The target is a coil-containing protein with this sequence: MATEIKGESMIKVDLQKAKALAHGVRRAKRTEKFAPLDIKATIPGEAVEAENQRQVIRETDQAAQLLIDDAVDVDELKQTLNSL

The starting binder is a nanobody (VHH) with this sequence: QVQLVESGGGMVQPGGSLRLSCAASGFPFLLFAMSWVRRAPGKGPEWVSTIAPIRSRTDYADSVKGRFTISRDNAKNTLYLQMNSLKPEDTALYYCAKGPYYNPYLPSYWGQGTQVTVSS

The two are predicted to dock like this:
């Protein structure tokens, strides 16, 4: 009984830690993608396309956040992050 | 910019088969549910099939279950619809659609469509 519970708890803790790390990577990639577009958004003639690209980044980040939260194993986390 | 380009439509006899393709670009394809929607002459849009991101679970309208198979190739950013045992009532303009992150059954982008005509 106690041994079986310990095993399940360790597996669950490992996945939760992996999700936390994945969110950190997700946020870092989002920041990197926004930086050049924030500059372009201030330039006449480039602002509309820059904002369109920023919206794609926001939607992508939100989709990735949900998929990381819903992941059932590390392979799903890797797939999600590799798409970013 | 999100782009969806459908192809593979054509004219076939009842009982025939067609395979539709949809080339996707402008977004990370793997992360989003993708759908096929069709519009028959004189009718509004009808949901046909959806394939989920990552685990690629599939769902179908009752009218096409067992005859149509949705699939995706995430390496090629391409969505497919294999249509077998086609019937005249399958005649329609078929659209590839991308859903928003929060609801895979509410398409928010779609392409120009590809015509499928099933007639003798």
């Amino acid at each position: 009984m106690a041994t079986e519970i310990k095993g399940e708890s360790m597996i669950k803790v490992d996945l939760q830690k992996a999700k936390a790390l994945a969110h950190g990577v997700r946020r870092a990639k989002r920041t990197e993608k926004f930086a050049p577009l924030d500059i372009k958004a201030t330039i006449p003639g480039e602002a509309v396309e820059a904002e369109n690209q920023r919206q794609v980044i926001r939607e992508t980040d939100q989709a990735a956040q949900l998929l990381i939260d819903d992941a059932v194993d590390v392979d799903e986390l890797k797939q999600t992050l590799n798409s970013l | 910019q999100v782009q969806l380009v459908e192809s593979g439509g054509g004219m076939v006899q009842p009982g025939g088969s067609l395979r539709l393709s949809c080339a996707a670009s402008g977004f990370p394809f793997l992360l989003f549910a993708m759908s096929w929607v069709r519009r028959a002459p004189g009718k509004g849009p009808e949901w046909v099939s959806t394939i989920a991101p990552i685990r690629s679970r599939t769902d179908y309208a009752d009218s096409v279950k067992g005859r149509f198979t949705i699939s995706r190739d995430n390496a090629k950013n391409t969505l497919y619809l294999q249509m077998n045992s086609l019937k005249p009532e399958d005649t329609a303009l078929y659209y590839c659609a991308k859903g928003p992150y929060y609801n895979p059954y509410l398409p928010s982008y779609w392409g120009q469509g590809t015509q499928v005509t099933v007639s003798s």

The site is a mostly helical surface running from target Val56 to Leu84. Residues are numbered sequentially along each chain, not by an antibody scheme. In the binder's CDR1 loop, Pro28 rests on target Thr60, Leu30 on Gln79 and Ser83, Leu31 on Leu67, Thr80 and Ser83, and Phe32 on Glu59 and Ala63. In CDR2, Pro53 and Ile54 meet target Leu67, Ile54 also touches Glu76, and Arg55 forms salt bridges with Asp70 and Glu76. In CDR3, Lys98 pairs with target Glu59, and Tyr101 lies against Gln62, Ala63 and Leu66.

All structures and binding effects here are computed, not measured, and may be mistaken. Each round makes one change to the best binder so far, called the incumbent.

Round 1 changes Leu31 to Ile, and predicted affinity is about the same. The isomer keeps contact with target Leu67 and Thr80 but loses Ser83, while binder Phe32 gains target Thr60. Another hydrophobic side chain of this size seems to serve equally well. A tie leaves the starting design as the incumbent.

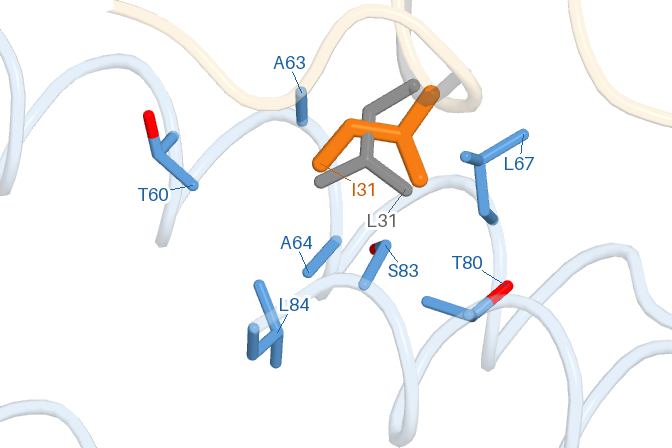
Leu31 to Ile, with the old side chain gray, the new one orange, and target residues including Leu67, Thr80 and Ser83 blue. These views use one predicted model apiece and draw its polar contacts as dashes; the text counts only contacts that most of the models share.

In round 2, Ala52 to Leu scores level with the incumbent and is not kept. Neither side chain makes a lasting contact with the target, so the added bulk apparently has nothing to engage.

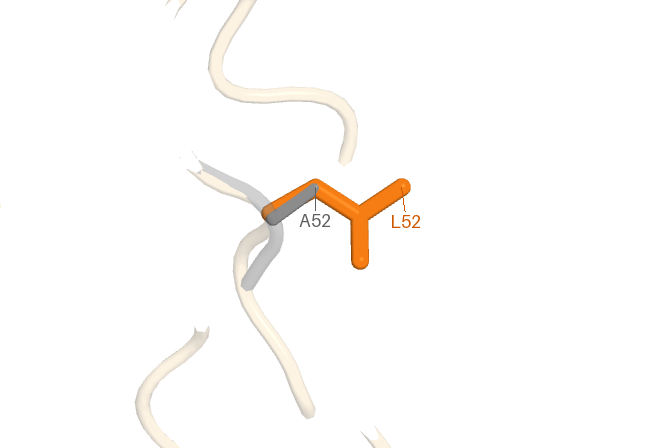
Ala52 to Leu, with no target residue close enough to draw.

Round 3 tries Pro28 to Ser, which leaves predicted affinity essentially unchanged. Packing against target Thr60 gives way to a hydrogen bond with the backbone of target Ser83. One interaction may compensate for the other, and proline stays.

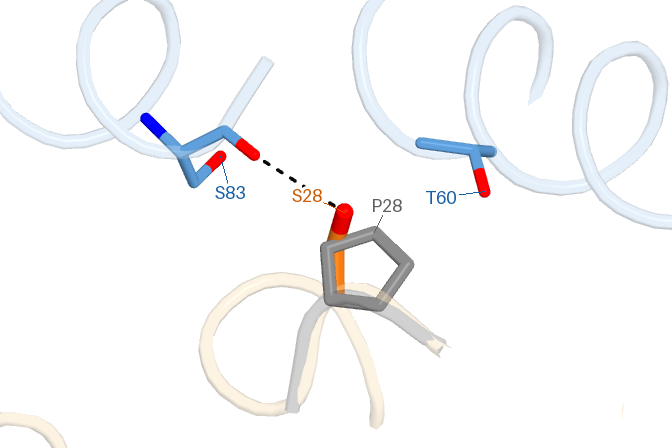
Pro28 to Ser beside target Thr60 and Ser83.

Leu31 to Thr, in round 4, scores below the incumbent. Leucine lies against target Leu67, Thr80 and Ser83, whereas the variant cannot be placed reliably on the target. Since isoleucine is tolerated, the likely difficulty is threonine's smaller size and polar hydroxyl, rather than the branching the two share.

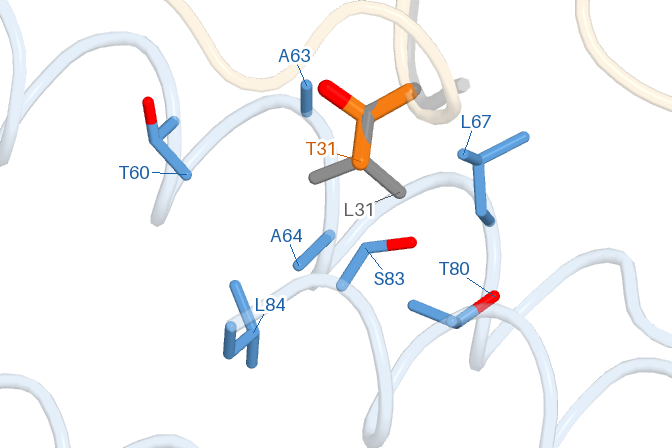
Leu31 to Thr, laid onto the earlier design's pose near target Leu67, Thr80 and Ser83.

Round 5 changes Pro28 to Leu, and predicted affinity decreases. No dependable binding arrangement emerges. Proline and serine are both compact, so leucine may be too large for the space by target Thr60 and Ser83.

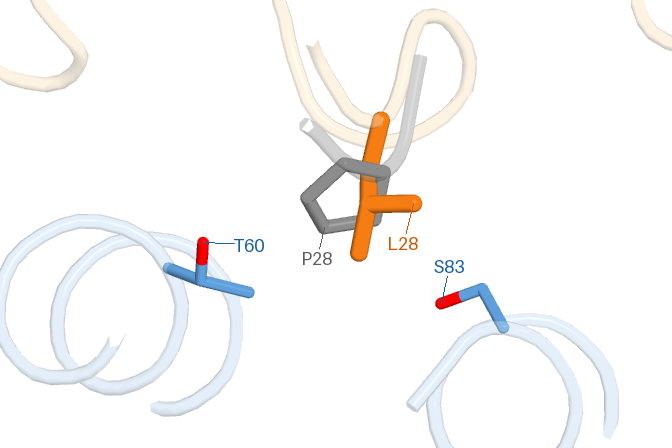
Pro28 to Leu beside target Thr60 and Ser83.

Round 6 changes Tyr102 to Thr, and predicted affinity increases. Neither residue touches the target steadily. Elsewhere, binder Phe32 gains target Thr60, while binder Tyr101 loses Gln62, Ala63 and Leu66. These contacts do not explain the gain, although a smaller residue may let CDR3 settle differently. The Thr102 variant becomes the incumbent.

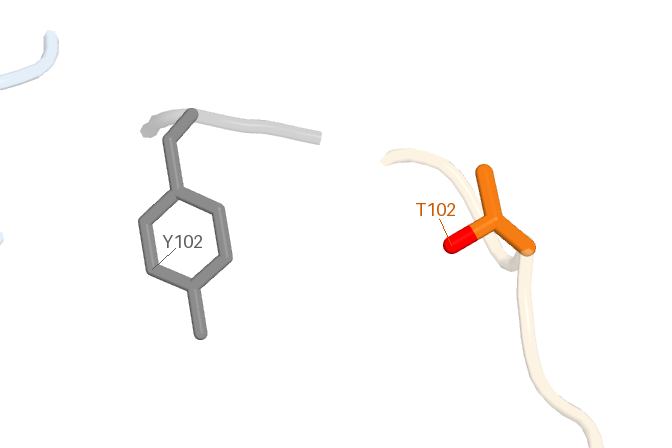
Tyr102 to Thr, with the old binder laid onto the new pose and no target residue near enough to draw.

In round 7, Pro53 to Leu is computed to be strongly unfavorable. Proline sits against target Leu67, and the variant has no trustworthy placement. Leucine is also hydrophobic, which suggests that the position depends on proline's compact shape or its restraint of the CDR2 backbone.

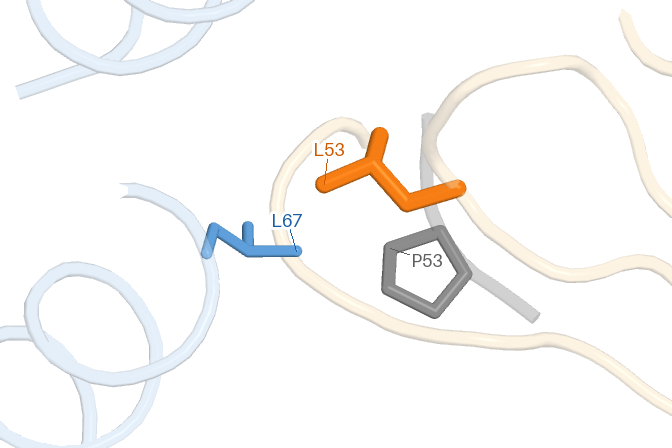
Pro53 to Leu next to target Leu67.

Arg55 to Leu, the change in round 8, scores far below the incumbent. Arginine forms salt bridges with target Asp70 and Glu76 and also lies along Glu76. The variant's position is uncertain, but a hydrocarbon side chain cannot pair with either carboxylate, a probable cause of the drop.

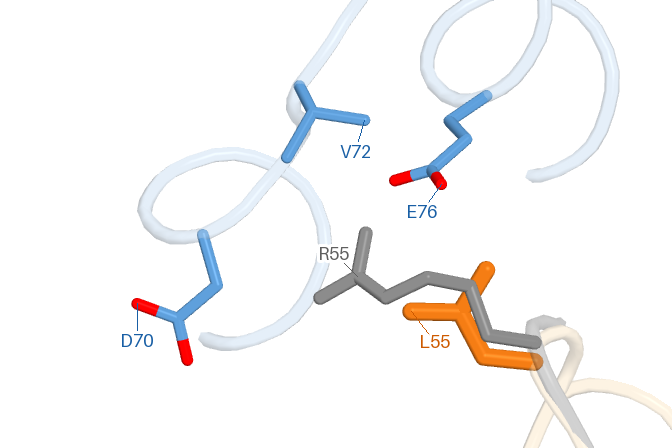
Arg55 to Leu near target Asp70, Val72 and Glu76.

Round 9 changes Arg55 to Thr, which is expected to hurt binding. Threonine only grazes target Glu76, and both salt bridges disappear. Binder Ile54 picks up target Gln79, apparently too little to replace them.

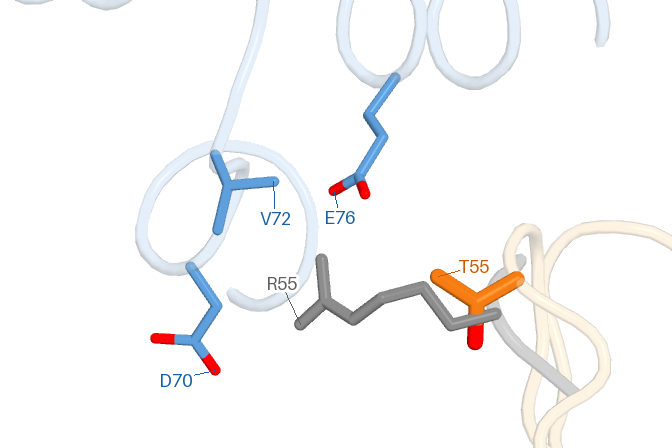
Arg55 to Thr near target Asp70, Val72 and Glu76.

With Pro28 to Gly in round 10, predicted affinity is lower. In the current incumbent, proline touches both target Thr60 and Ser83, while glycine just brushes Ser83. Binder Arg55 also loses its salt bridge to target Asp70. Glycine has no side chain and frees the backbone, so it may loosen the fit beyond its own loop.

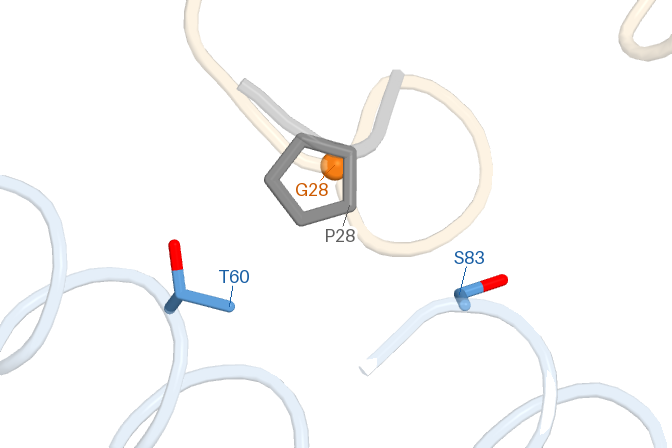
Pro28 to Gly beside target Thr60 and Ser83.

Round 11 tries Arg55 to Tyr, and predicted affinity decreases sharply. The variant finds no convincing seat on the target. Tyrosine is long and can donate a hydrogen bond, but its rigid, neutral ring is probably a poor substitute for a flexible cation at target Asp70 and Glu76.

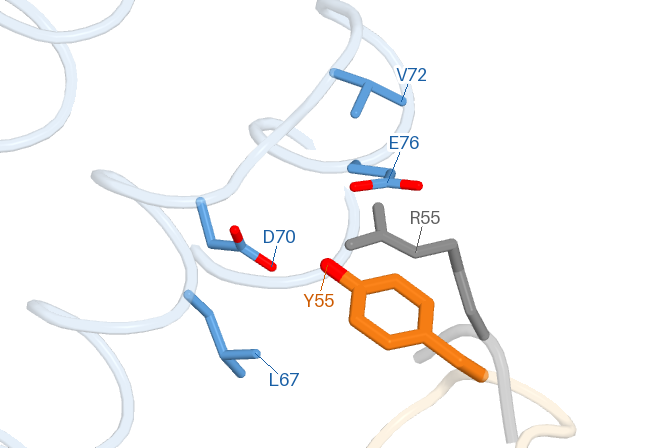
Arg55 to Tyr, laid onto the earlier design's pose near target Leu67, Asp70, Val72 and Glu76.

In round 12, Phe32 to Ile scores far below the incumbent. The phenyl ring spans target Glu59, Thr60 and Ala63, and without it the modelled complex is unreliable. Hydrophobicity alone seems insufficient, perhaps because a shorter, branched side chain cannot cover this turn of helix as a flat ring does.

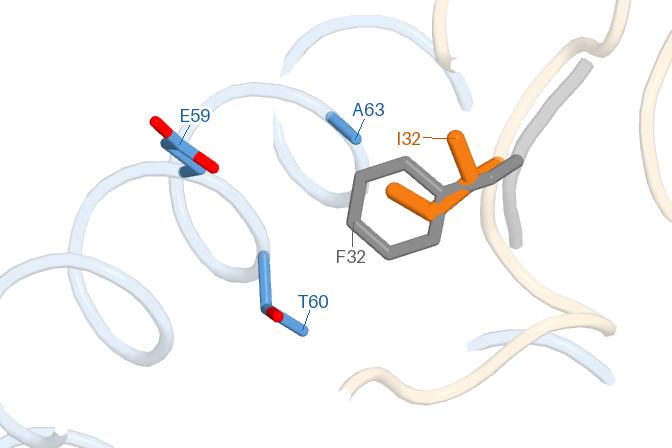
Phe32 to Ile beside target Glu59, Thr60 and Ala63.

Round 13 changes Arg55 to Ser, and predicted affinity is much lower. Serine holds no stable contact with the target. It is uncharged and appears too short to reach target Asp70 or Glu76.

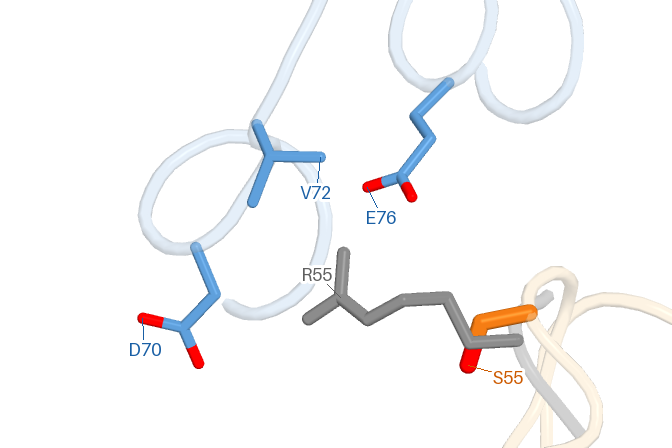
Arg55 to Ser near target Asp70, Val72 and Glu76.

Arg55 to His, in round 14, is computed to be highly unfavorable. Histidine still lies against target Glu76 and hydrogen bonds to it, but neither salt bridge survives. Because histidine is mostly uncharged at neutral pH, the series points to a need for both charge and reach. The contacts leave it unclear why threonine costs less than the other replacements.

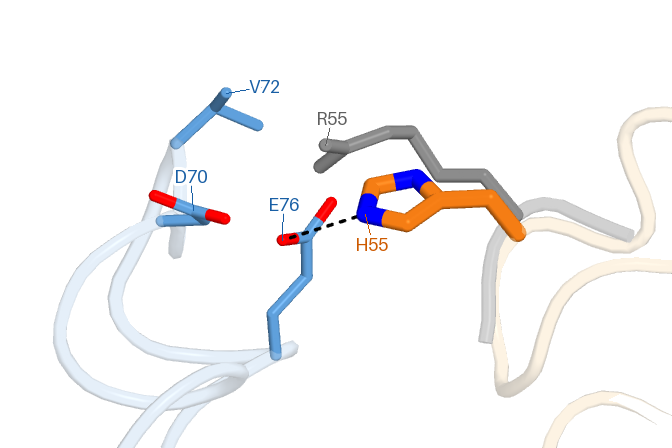
Arg55 to His near target Asp70, Val72 and Glu76.

In round 15, Tyr101 to Pro scores above the incumbent. Tyrosine has had no lasting target contact since round 6. Proline fits against target Glu59, Gln62 and Ala63, and binder Thr102 now reaches Gln62. The small, rigid ring plausibly shapes CDR3 to lie closer to the helix. The new incumbent carries both Pro101 and Thr102.

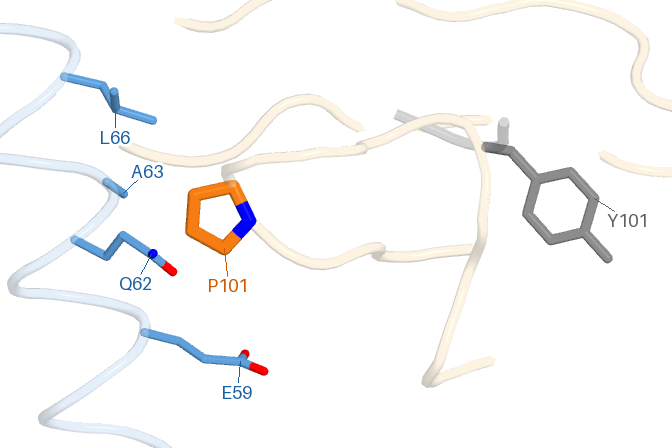
Tyr101 to Pro, with the old binder laid onto the new pose near target Glu59, Gln62, Ala63 and Leu66.

Round 16 repeats Ala52 to Leu on this new background, and predicted affinity hardly moves. Position 52 again stays out of regular contact with the target, and alanine is retained. Binder Thr102 loses target Gln62 without evident cost, suggesting that this contact contributes little.

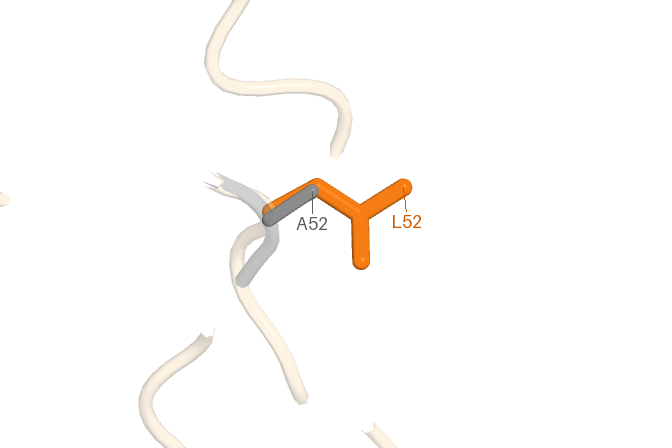
Ala52 to Leu, with no target residue within drawing distance.

Round 17 changes Phe32 to His, which is computed to be unfavorable. Histidine touches target Thr60 and hydrogen bonds to it, but gives up Glu59 and Ala63. Binder Leu31 gains target Leu84, and binder Thr102 loses Gln62. The hydrogen bond seems not to repay the broader coverage of the larger, nonpolar ring.

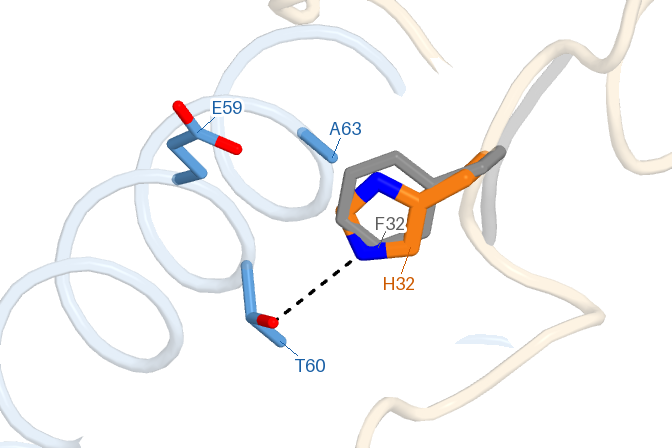
Phe32 to His beside target Glu59, Thr60 and Ala63.

Phe32 to Gln, in round 18, is expected to hurt binding greatly. The variant cannot be positioned with confidence, so its contacts are unknown. Histidine, which keeps a ring, fares less badly than glutamine or isoleucine, consistent with a preference for a flat aromatic face over target Glu59, Thr60 and Ala63.

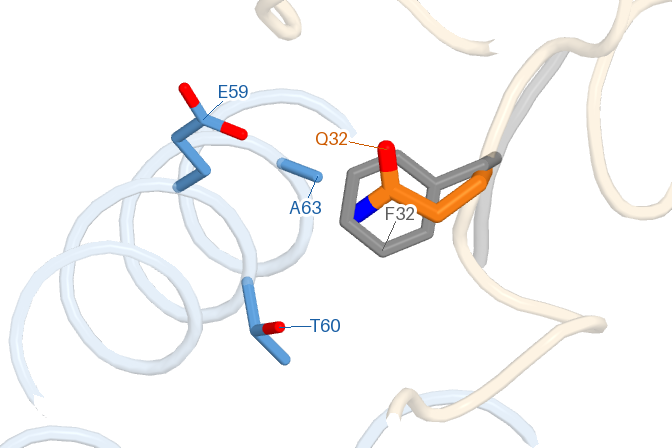
Phe32 to Gln beside target Glu59, Thr60 and Ala63.

The best design overall is the incumbent from round 15: QVQLVESGGGMVQPGGSLRLSCAASGFPFLLFAMSWVRRAPGKGPEWVSTIAPIRSRTDYADSVKGRFTISRDNAKNTLYLQMNSLKPEDTALYYCAKGPPTNPYLPSYWGQGTQVTVSS

It differs from the start by Tyr102 to Thr and Tyr101 to Pro. Its predicted affinity is much higher than that of the starting design, and its interface is modelled with moderate confidence.

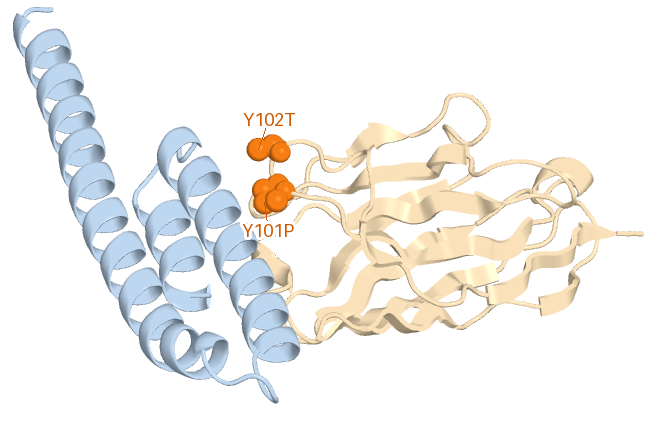
The final complex, with the target pale blue, the binder pale orange, and the changed side chains Pro101 and Thr102 as orange spheres.

Against this target, the predictions favor a binder that combines close nonpolar packing with positive charges facing the acidic residues. The clearest preferences are for binder Arg55, a long cation that reaches target Asp70 and Glu76; Phe32, a nonpolar aromatic ring across target Glu59, Thr60 and Ala63; and Pro53, a compact ring on target Leu67, though only leucine is compared with it. Binder Ile54 and the salt bridge from Lys98 to target Glu59 persist in the modelled interface, but their contributions are untested.

Binder position 31 accepts a hydrophobic leucine or isoleucine, and position 28 a small proline or serine. Enlarging Ala52 to leucine brings no predicted benefit. In CDR3, the predictions favor Thr102 over tyrosine and, with that threonine present, Pro101 against the target helix. They weigh against neutral residues at 55, polar or nonaromatic residues at 32, leucine at 53, threonine at 31, and either leucine or glycine at 28.